Fitting a minibinder to a cytidyltransferase-like protein

A site built largely from loops and short stretches of helix poses a mixed chemical problem. Its exposed backbone groups and charged side chains need new partners when they lose water, while its proline and aromatic rings offer small nonpolar surfaces. Here an 80-residue minibinder faces such a site on a cytidyltransferase-like domain-containing protein. All structures and outcomes are computational predictions, not experimental measurements.

Target sequence: MGEVVRDHKRLASMIENLQSRGKRVVFCNGCFDVIHVGHIRCLKGAKAIGDVLVVGINSDSSVRGLKGPKYPLMPEEERMEIVAALRDVDYVTCFSEPSADSIILKLKPDVHAKGTDYTRENVPERETVLSYGGEIAIVGDPKNHSSTHLKKEFLKKGHALEGEL

Starting binder: DALIREMRAFIRELEQAEKEGVTKKTFEEYEKRLYKIREKVEEYEEENDDGGFGGSPEIHNLQIKYASKMQALRAQVAAQ

The two are predicted to dock like this:
């Protein structure tokens, strides 16, 4: 089970120690509100390209700034606990800025990994990662496993049948 | 697409307001406009982008930009 480390200075020191011992540290970020198999495959892909996987989760205030007051659906403490329980996750932290640029610059992971819906060119933290010599990786499966999309299509079909009957 | 153009136009307005300074009233008007834009993004993402990687990268990158600008403007208002 991964460790939740909210103290960024402590986490930075832990990462620096790992790197001094030759460990390759991978960082992923996201809201993780609500988790599904696409998240699992992305994190598995990220872990596979390094020795240690650190996940940064948008705080409740960060999510509200991005998506508005209806979000997040789950409080950050629960989202962090769920992600820390995942097999491939070694550390979980939280950040309140809109992007992960500040936390990435503090931690200086060897690799910043994003899912396959991104390209290396459109990763928002690209310039920050490159500024300290880090690498960007694209990991996980092509996007086609949305359970919410399937639920919405099912509900649309259910309403159409009901109205026709 | 029209949503992306609307988001970019709004971000340009926020950038200009950051340079010129903003009143509390104008900032509150921006919050109302942003609420409406968020509703459109929510609808768009429910239709196109629930695959679990955090939605459309283009939409997400624009959300980062306006969230950053709104934080800066909020700080300006709080300093008044």

Each mutant is made from and compared with the parent, the best design so far. All mutations are in the binder.

1. With E42G and D50L, the modelled interface deteriorates. Glycine in helix 2 gives up a salt bridge to target K70 and packing against Y71. The loop leucine reaches target K143, but the binder shifts and its G52 backbone loses a hydrogen bond to target H36. The lost polar interactions may outweigh the new packing.

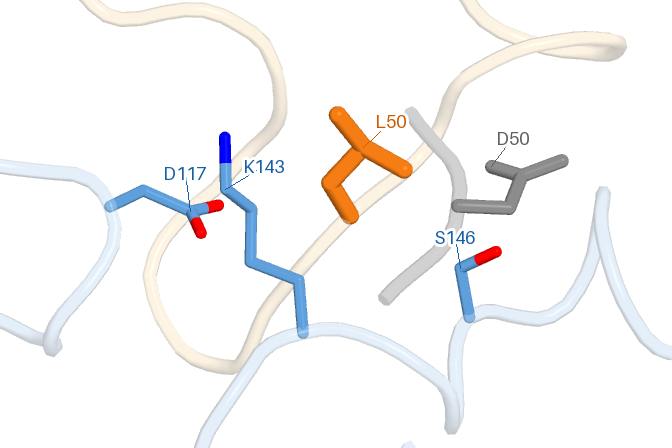
D50L near target D117, K143 and S146, with the old binder overlaid on the new pose, the old side chain gray, the new one orange and target residues blue. In every panel, a dashed line is a polar contact in that particular model; a bond that most other predictions lack is treated as absent in the text.

2. G51D with F53Y leaves the prediction essentially unchanged. The aspartate finds no lasting partner, while the aromatic ring at loop position 53 stays against target C42 and trades G38 and D117 for H39. The exchange appears even, and the parent is retained.

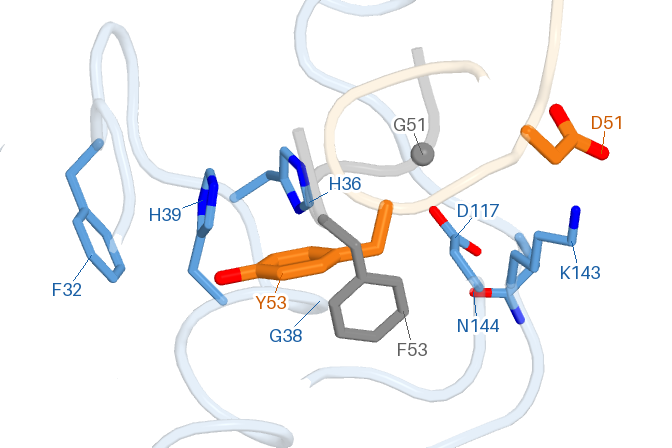
F53Y and G51D with target residues including H36, G38, H39 and D117.

3. The E42D, S68Q mutant comes out ahead in the prediction and becomes the parent. The shorter acid keeps the salt bridge to target K70 in a shifted pose, though it stops packing against Y71. In helix 3, glutamine lies against target P98, which serine only grazed. Its reach plausibly helps, but neither mutation is tested alone.

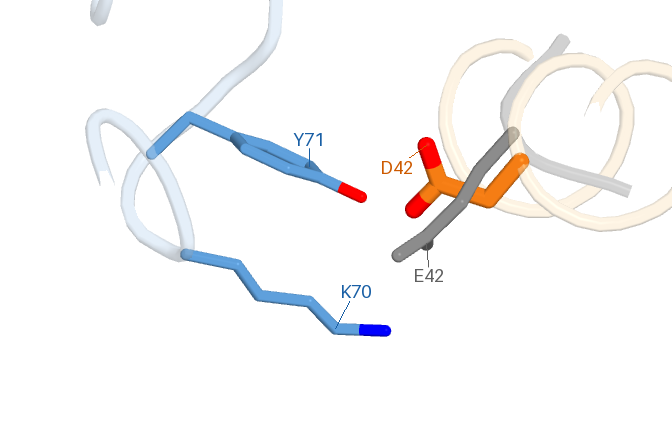
E42D beside target K70 and Y71.

4. D42V with Q68D is predicted to bind far worse. Valine contacts target Y71 but cannot pair with K70, and aspartate at 68 scarcely reaches target P98. The binder shifts, bringing its Y35 against target P69, which seems poor compensation for weakening contacts on two helices.

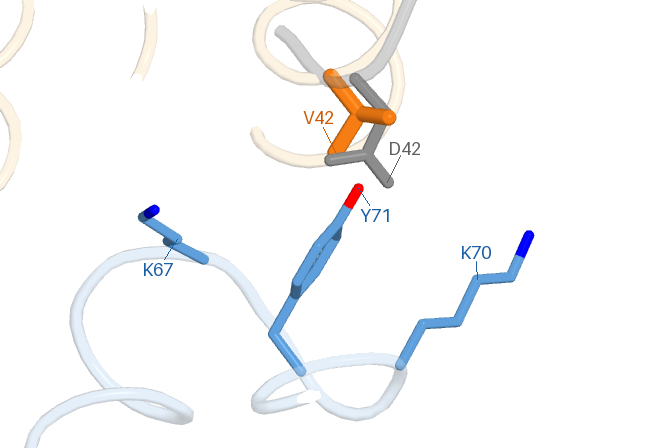
D42V with target K67, K70 and Y71.

5. N61M and I64L make the modelled interface deteriorate sharply. Leucine keeps the helix 3 contacts with target L66, P98, S99 and P124. Methionine also meets P124, but lacks the amide that bonded to the backbone of target N122. As the pose moves, binder Q63 and Y66 lose their hydrogen bonds to target L66. Preserved packing is apparently not enough.

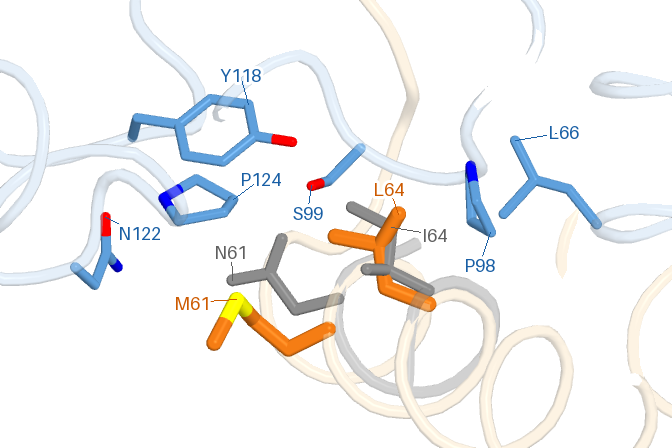
I64L and N61M among target L66, P98, S99, N122 and P124.

6. The mutant carrying R38Q and Q71I is predicted to bind better and is carried forward. Glutamine in helix 2 keeps arginine's hydrogen bond to the target backbone at G65, drops the one at R64, and still rests against K67 and G68. Binder Y35 gains target P69, while binder D42 trades its salt bridge for hydrogen bonding and packing with target Y71. Removing a positive charge near lysines may help, as may placing nonpolar isoleucine where glutamine met target P98.

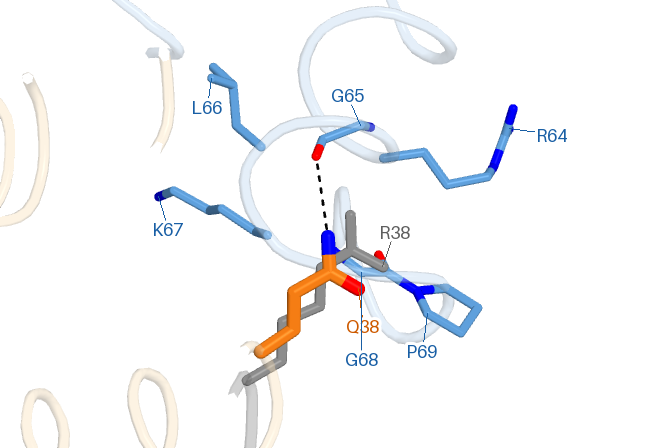
R38Q alongside target residues R64 through P69.

7. P57V with N61R comes out far behind in the prediction. Valine in helix 3 keeps target Y118 and exchanges D117 for N122. Arginine loses both the hydrogen bond to target N122 and the packing against P124, perhaps because it is too long. Binder Q38 also loses its bond to target G65.

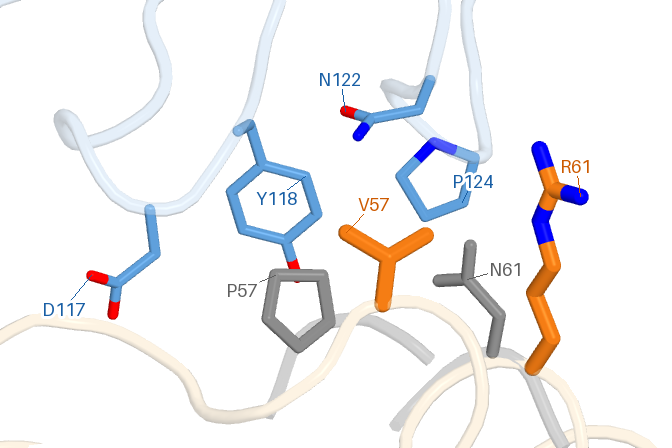
P57V and N61R with target D117, Y118, N122 and P124.

8. Q38N with D42E is predicted to bind worse. Glutamate restores the salt bridge to target K70 while holding Y71. The shorter amide at 38, however, moves its hydrogen bond from the backbone of target G65 to that of K67 and leaves G68. Glutamine's reach may matter more than an extra charge pair.

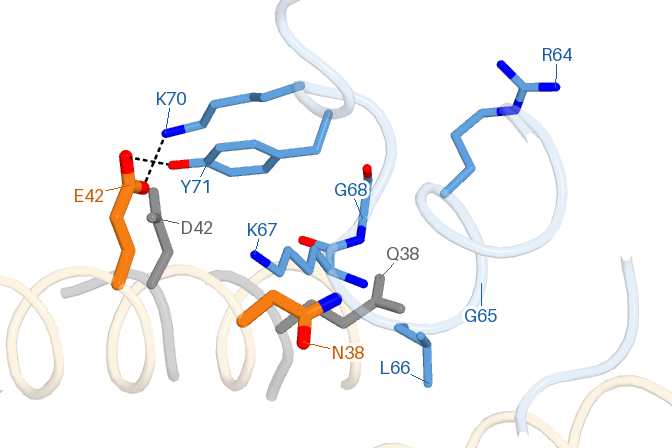
Q38N and D42E near target G65, K67, G68, K70 and Y71.

9. With Q63K and A67Q, the modelled interface deteriorates greatly. In the parent's helix 3, Q63 bonds to the backbone of target L66 and A67 sits against target P98. The mutant cannot be placed reliably, so its contacts offer no explanation. A lost hydrogen bond and crowding at the proline are both possible.

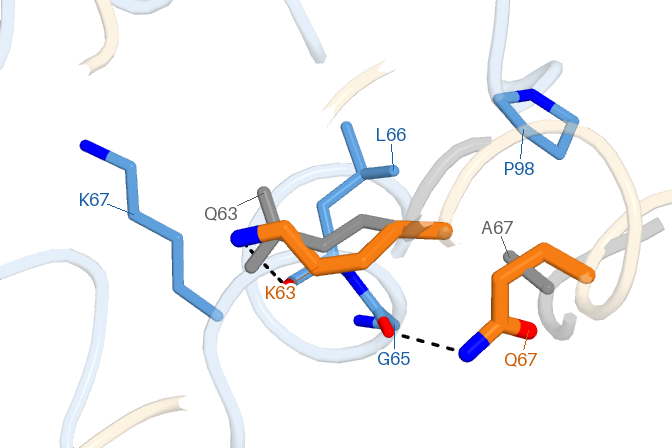
A67Q and Q63K with target G65, L66, K67 and P98.

10. E45A with N61H falls far behind in the prediction. Binder E45 only brushed target K151, and alanine makes no lasting contact. Histidine preserves the interactions with target N122 and P124, so the local contacts do not explain the result. Farther away, binder Q38 lets go of target G65 and G68, suggesting a wider disturbance.

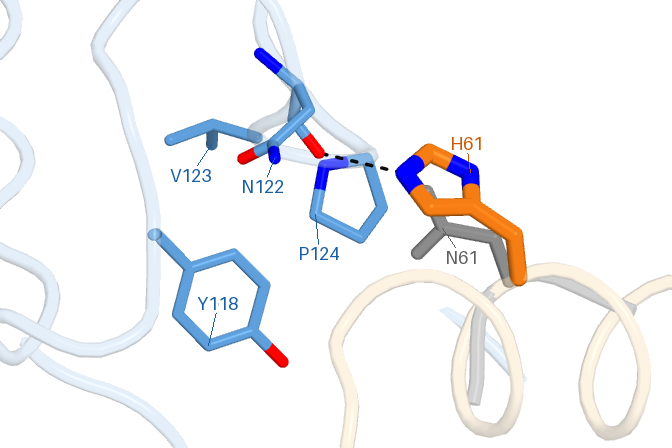
N61H beside target Y118, N122, V123 and P124.

11. The G54E, Q63W mutant is predicted to bind far worse. Loop residue G54 had no stable partner, whereas Q63 both bonded to and lay against target L66. A bulky indole may fit poorly in the amide's place, but the pose is too uncertain to assign new contacts.

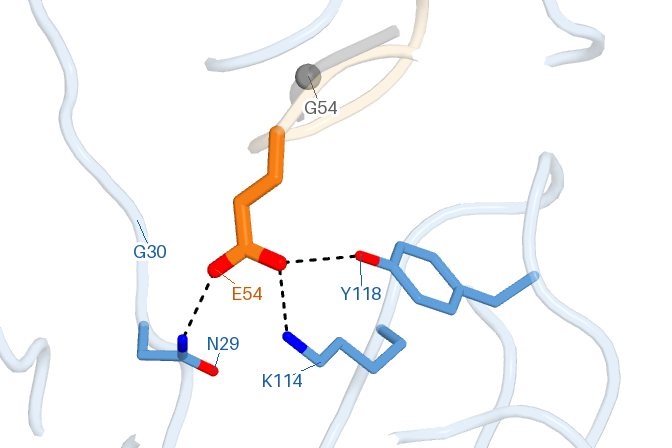
G54E with target N29, G30, K114 and Y118.

12. E45S and Q63K cause a large deterioration of the modelled interface. Serine holds no target residue, and lysine still touches target L66 but loses the backbone hydrogen bond. The binder shifts, and its Q38 leaves target G65 and G68. Since E45 made so little contact, the loss of Q63 is the likelier cause.

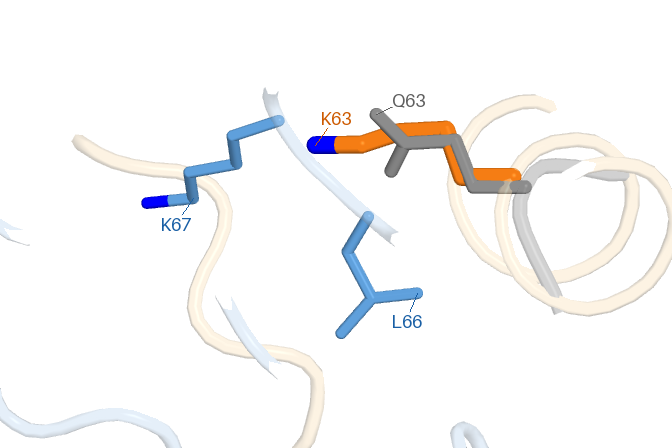
Q63K next to target L66 and K67.

13. N48Y with G52N comes out behind in the prediction. The binder backbone at 48 loses a hydrogen bond to target T148, and position 52 merely exchanges glancing contacts. Binder D50 and Y66 also stop packing against target K143 and L66, respectively. The mutations may reshape the loop, since asparagine and glycine often support tight turns.

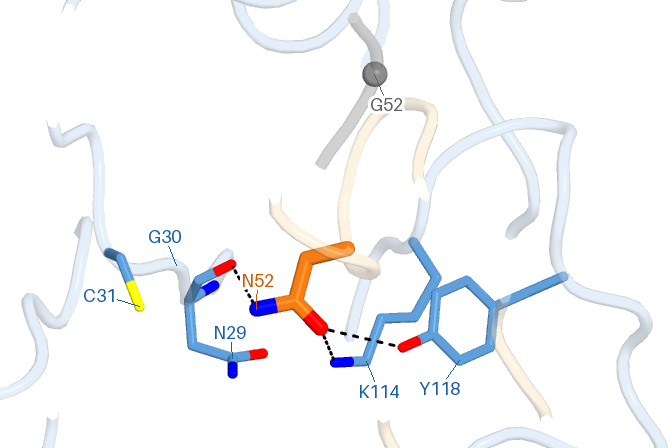
G52N near target N29, G30, C31, K114 and Y118, with the old binder overlaid on the new pose.

14. Y35E with D49R is predicted to bind worse. Glutamate in helix 2 keeps target P69 and adds a salt bridge to K70, while binder E31 pairs with target R64. However, loop position 49 loses its backbone hydrogen bonds to target T148, and binder Q38 loses target G65. The new charge pairs do not seem to repay these losses.

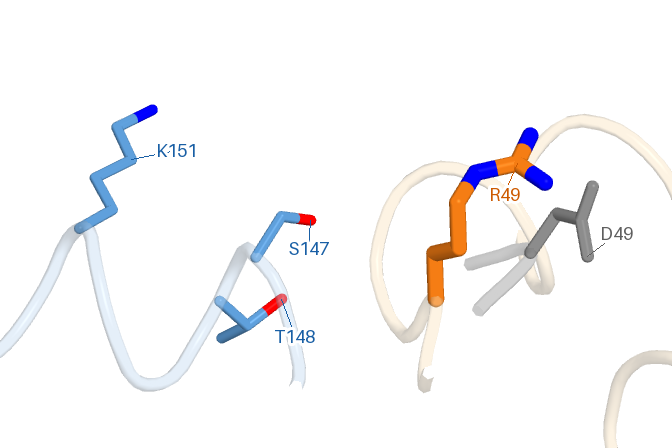
D49R with target S147, T148 and K151.

15. With D50Q and G52H, the modelled interface deteriorates markedly. Binder D50 sat near the like charge of target D117, but formed a salt bridge with K143 and a backbone hydrogen bond to T148. Glutamine keeps neither. Histidine engages target D117 and K143 more closely than glycine did, yet the pose shifts and binder Q38 loses target G65. The aspartate may help position the loop.

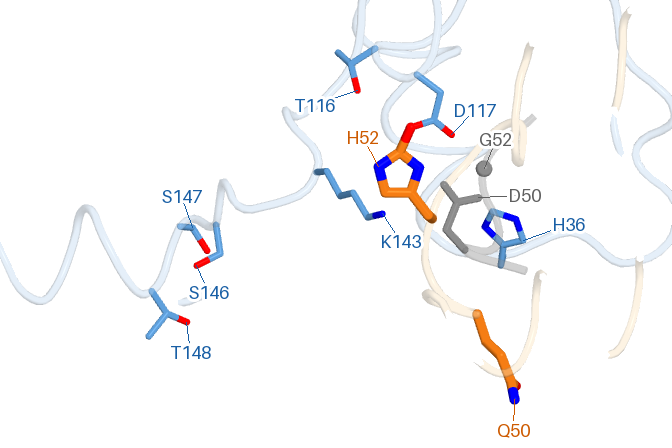
G52H and D50Q among target H36, D117, K143 and T148.

16. The D50L, N61H mutant comes out far behind in the prediction. Leucine forfeits the interactions with target K143 and T148. Histidine again holds target N122 and P124, and again binder Q38 loses target G65 and G68. Each mutation has appeared in an earlier losing pair, so either could contribute.

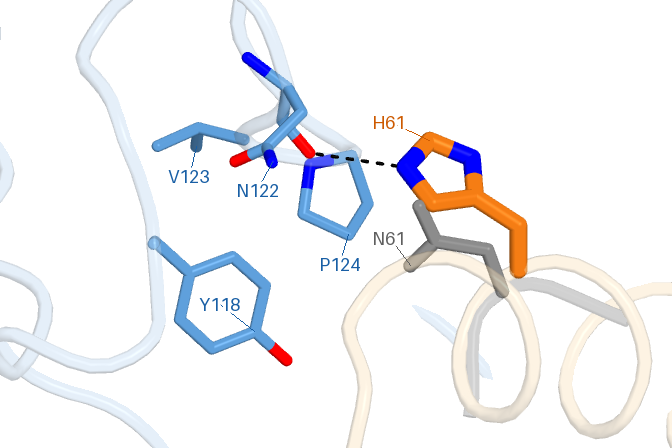
N61H with target Y118, N122, V123 and P124.

17. With F53G and G54E, the modelled interface improves, and both mutations are kept. The phenyl ring's packing against target F32, H39, C42 and G115 disappears. Instead, the G53 backbone bonds to target K67, and E54 bonds to the backbone of target C31. Glycine may give the glutamate room to reach its partner. The outcome of mutant 11 could therefore reflect Q63W, the retained F53, or both.

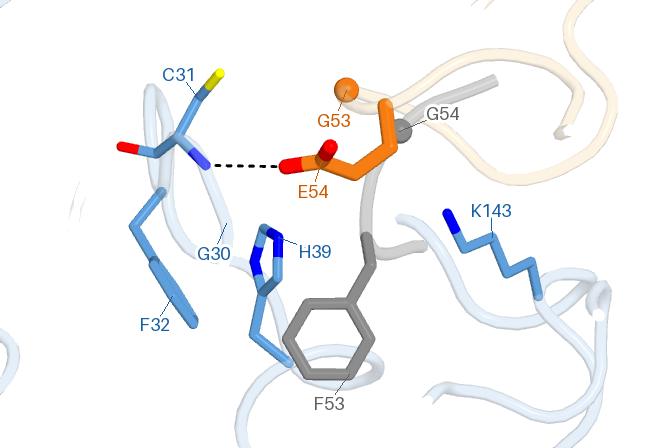
F53G and G54E near target G30, C31, F32, H39 and K143, with the old binder overlaid on the new pose.

Mutant 17 is the best design overall and is predicted to bind far better than the starting binder. It carries R38Q, E42D, F53G, G54E, S68Q and Q71I.

Final binder: DALIREMRAFIRELEQAEKEGVTKKTFEEYEKRLYKIQEKVDEYEEENDDGGGEGSPEIHNLQIKYAQKMIALRAQVAAQ

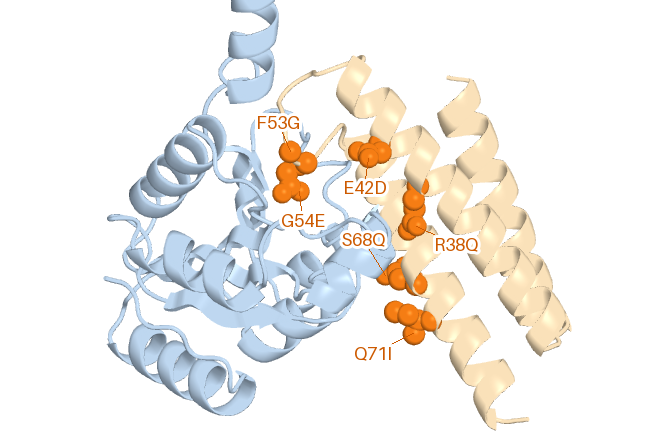
The final complex, with the target pale blue, the binder pale orange and side chains that differ from the start as orange spheres.

For this target, the predictions favor well-placed hydrogen bonds to exposed backbone. Neutral amides suit three binder positions: Q38 facing target G65, N61 facing target N122, and Q63 facing target L66. Binder Y66 also bonds to L66, and binder E54, beside a flexible glycine, reaches target C31.

They also favor covering the target's rings. Binder A67, Q68 and I71 gather around target P98, with branched, nonpolar I64 spanning P98 and P124. Binder Y35 covers target P69, binder P57 meets target Y118, and a short acid at binder position 42 bonds to target Y71.

The predictions discourage replacing the three amides, removing the acid at 42, or disturbing binder N48, D49 and D50, even when new salt bridges or packing appear elsewhere. Because the mutations come in pairs, each of these single-position preferences remains an inference.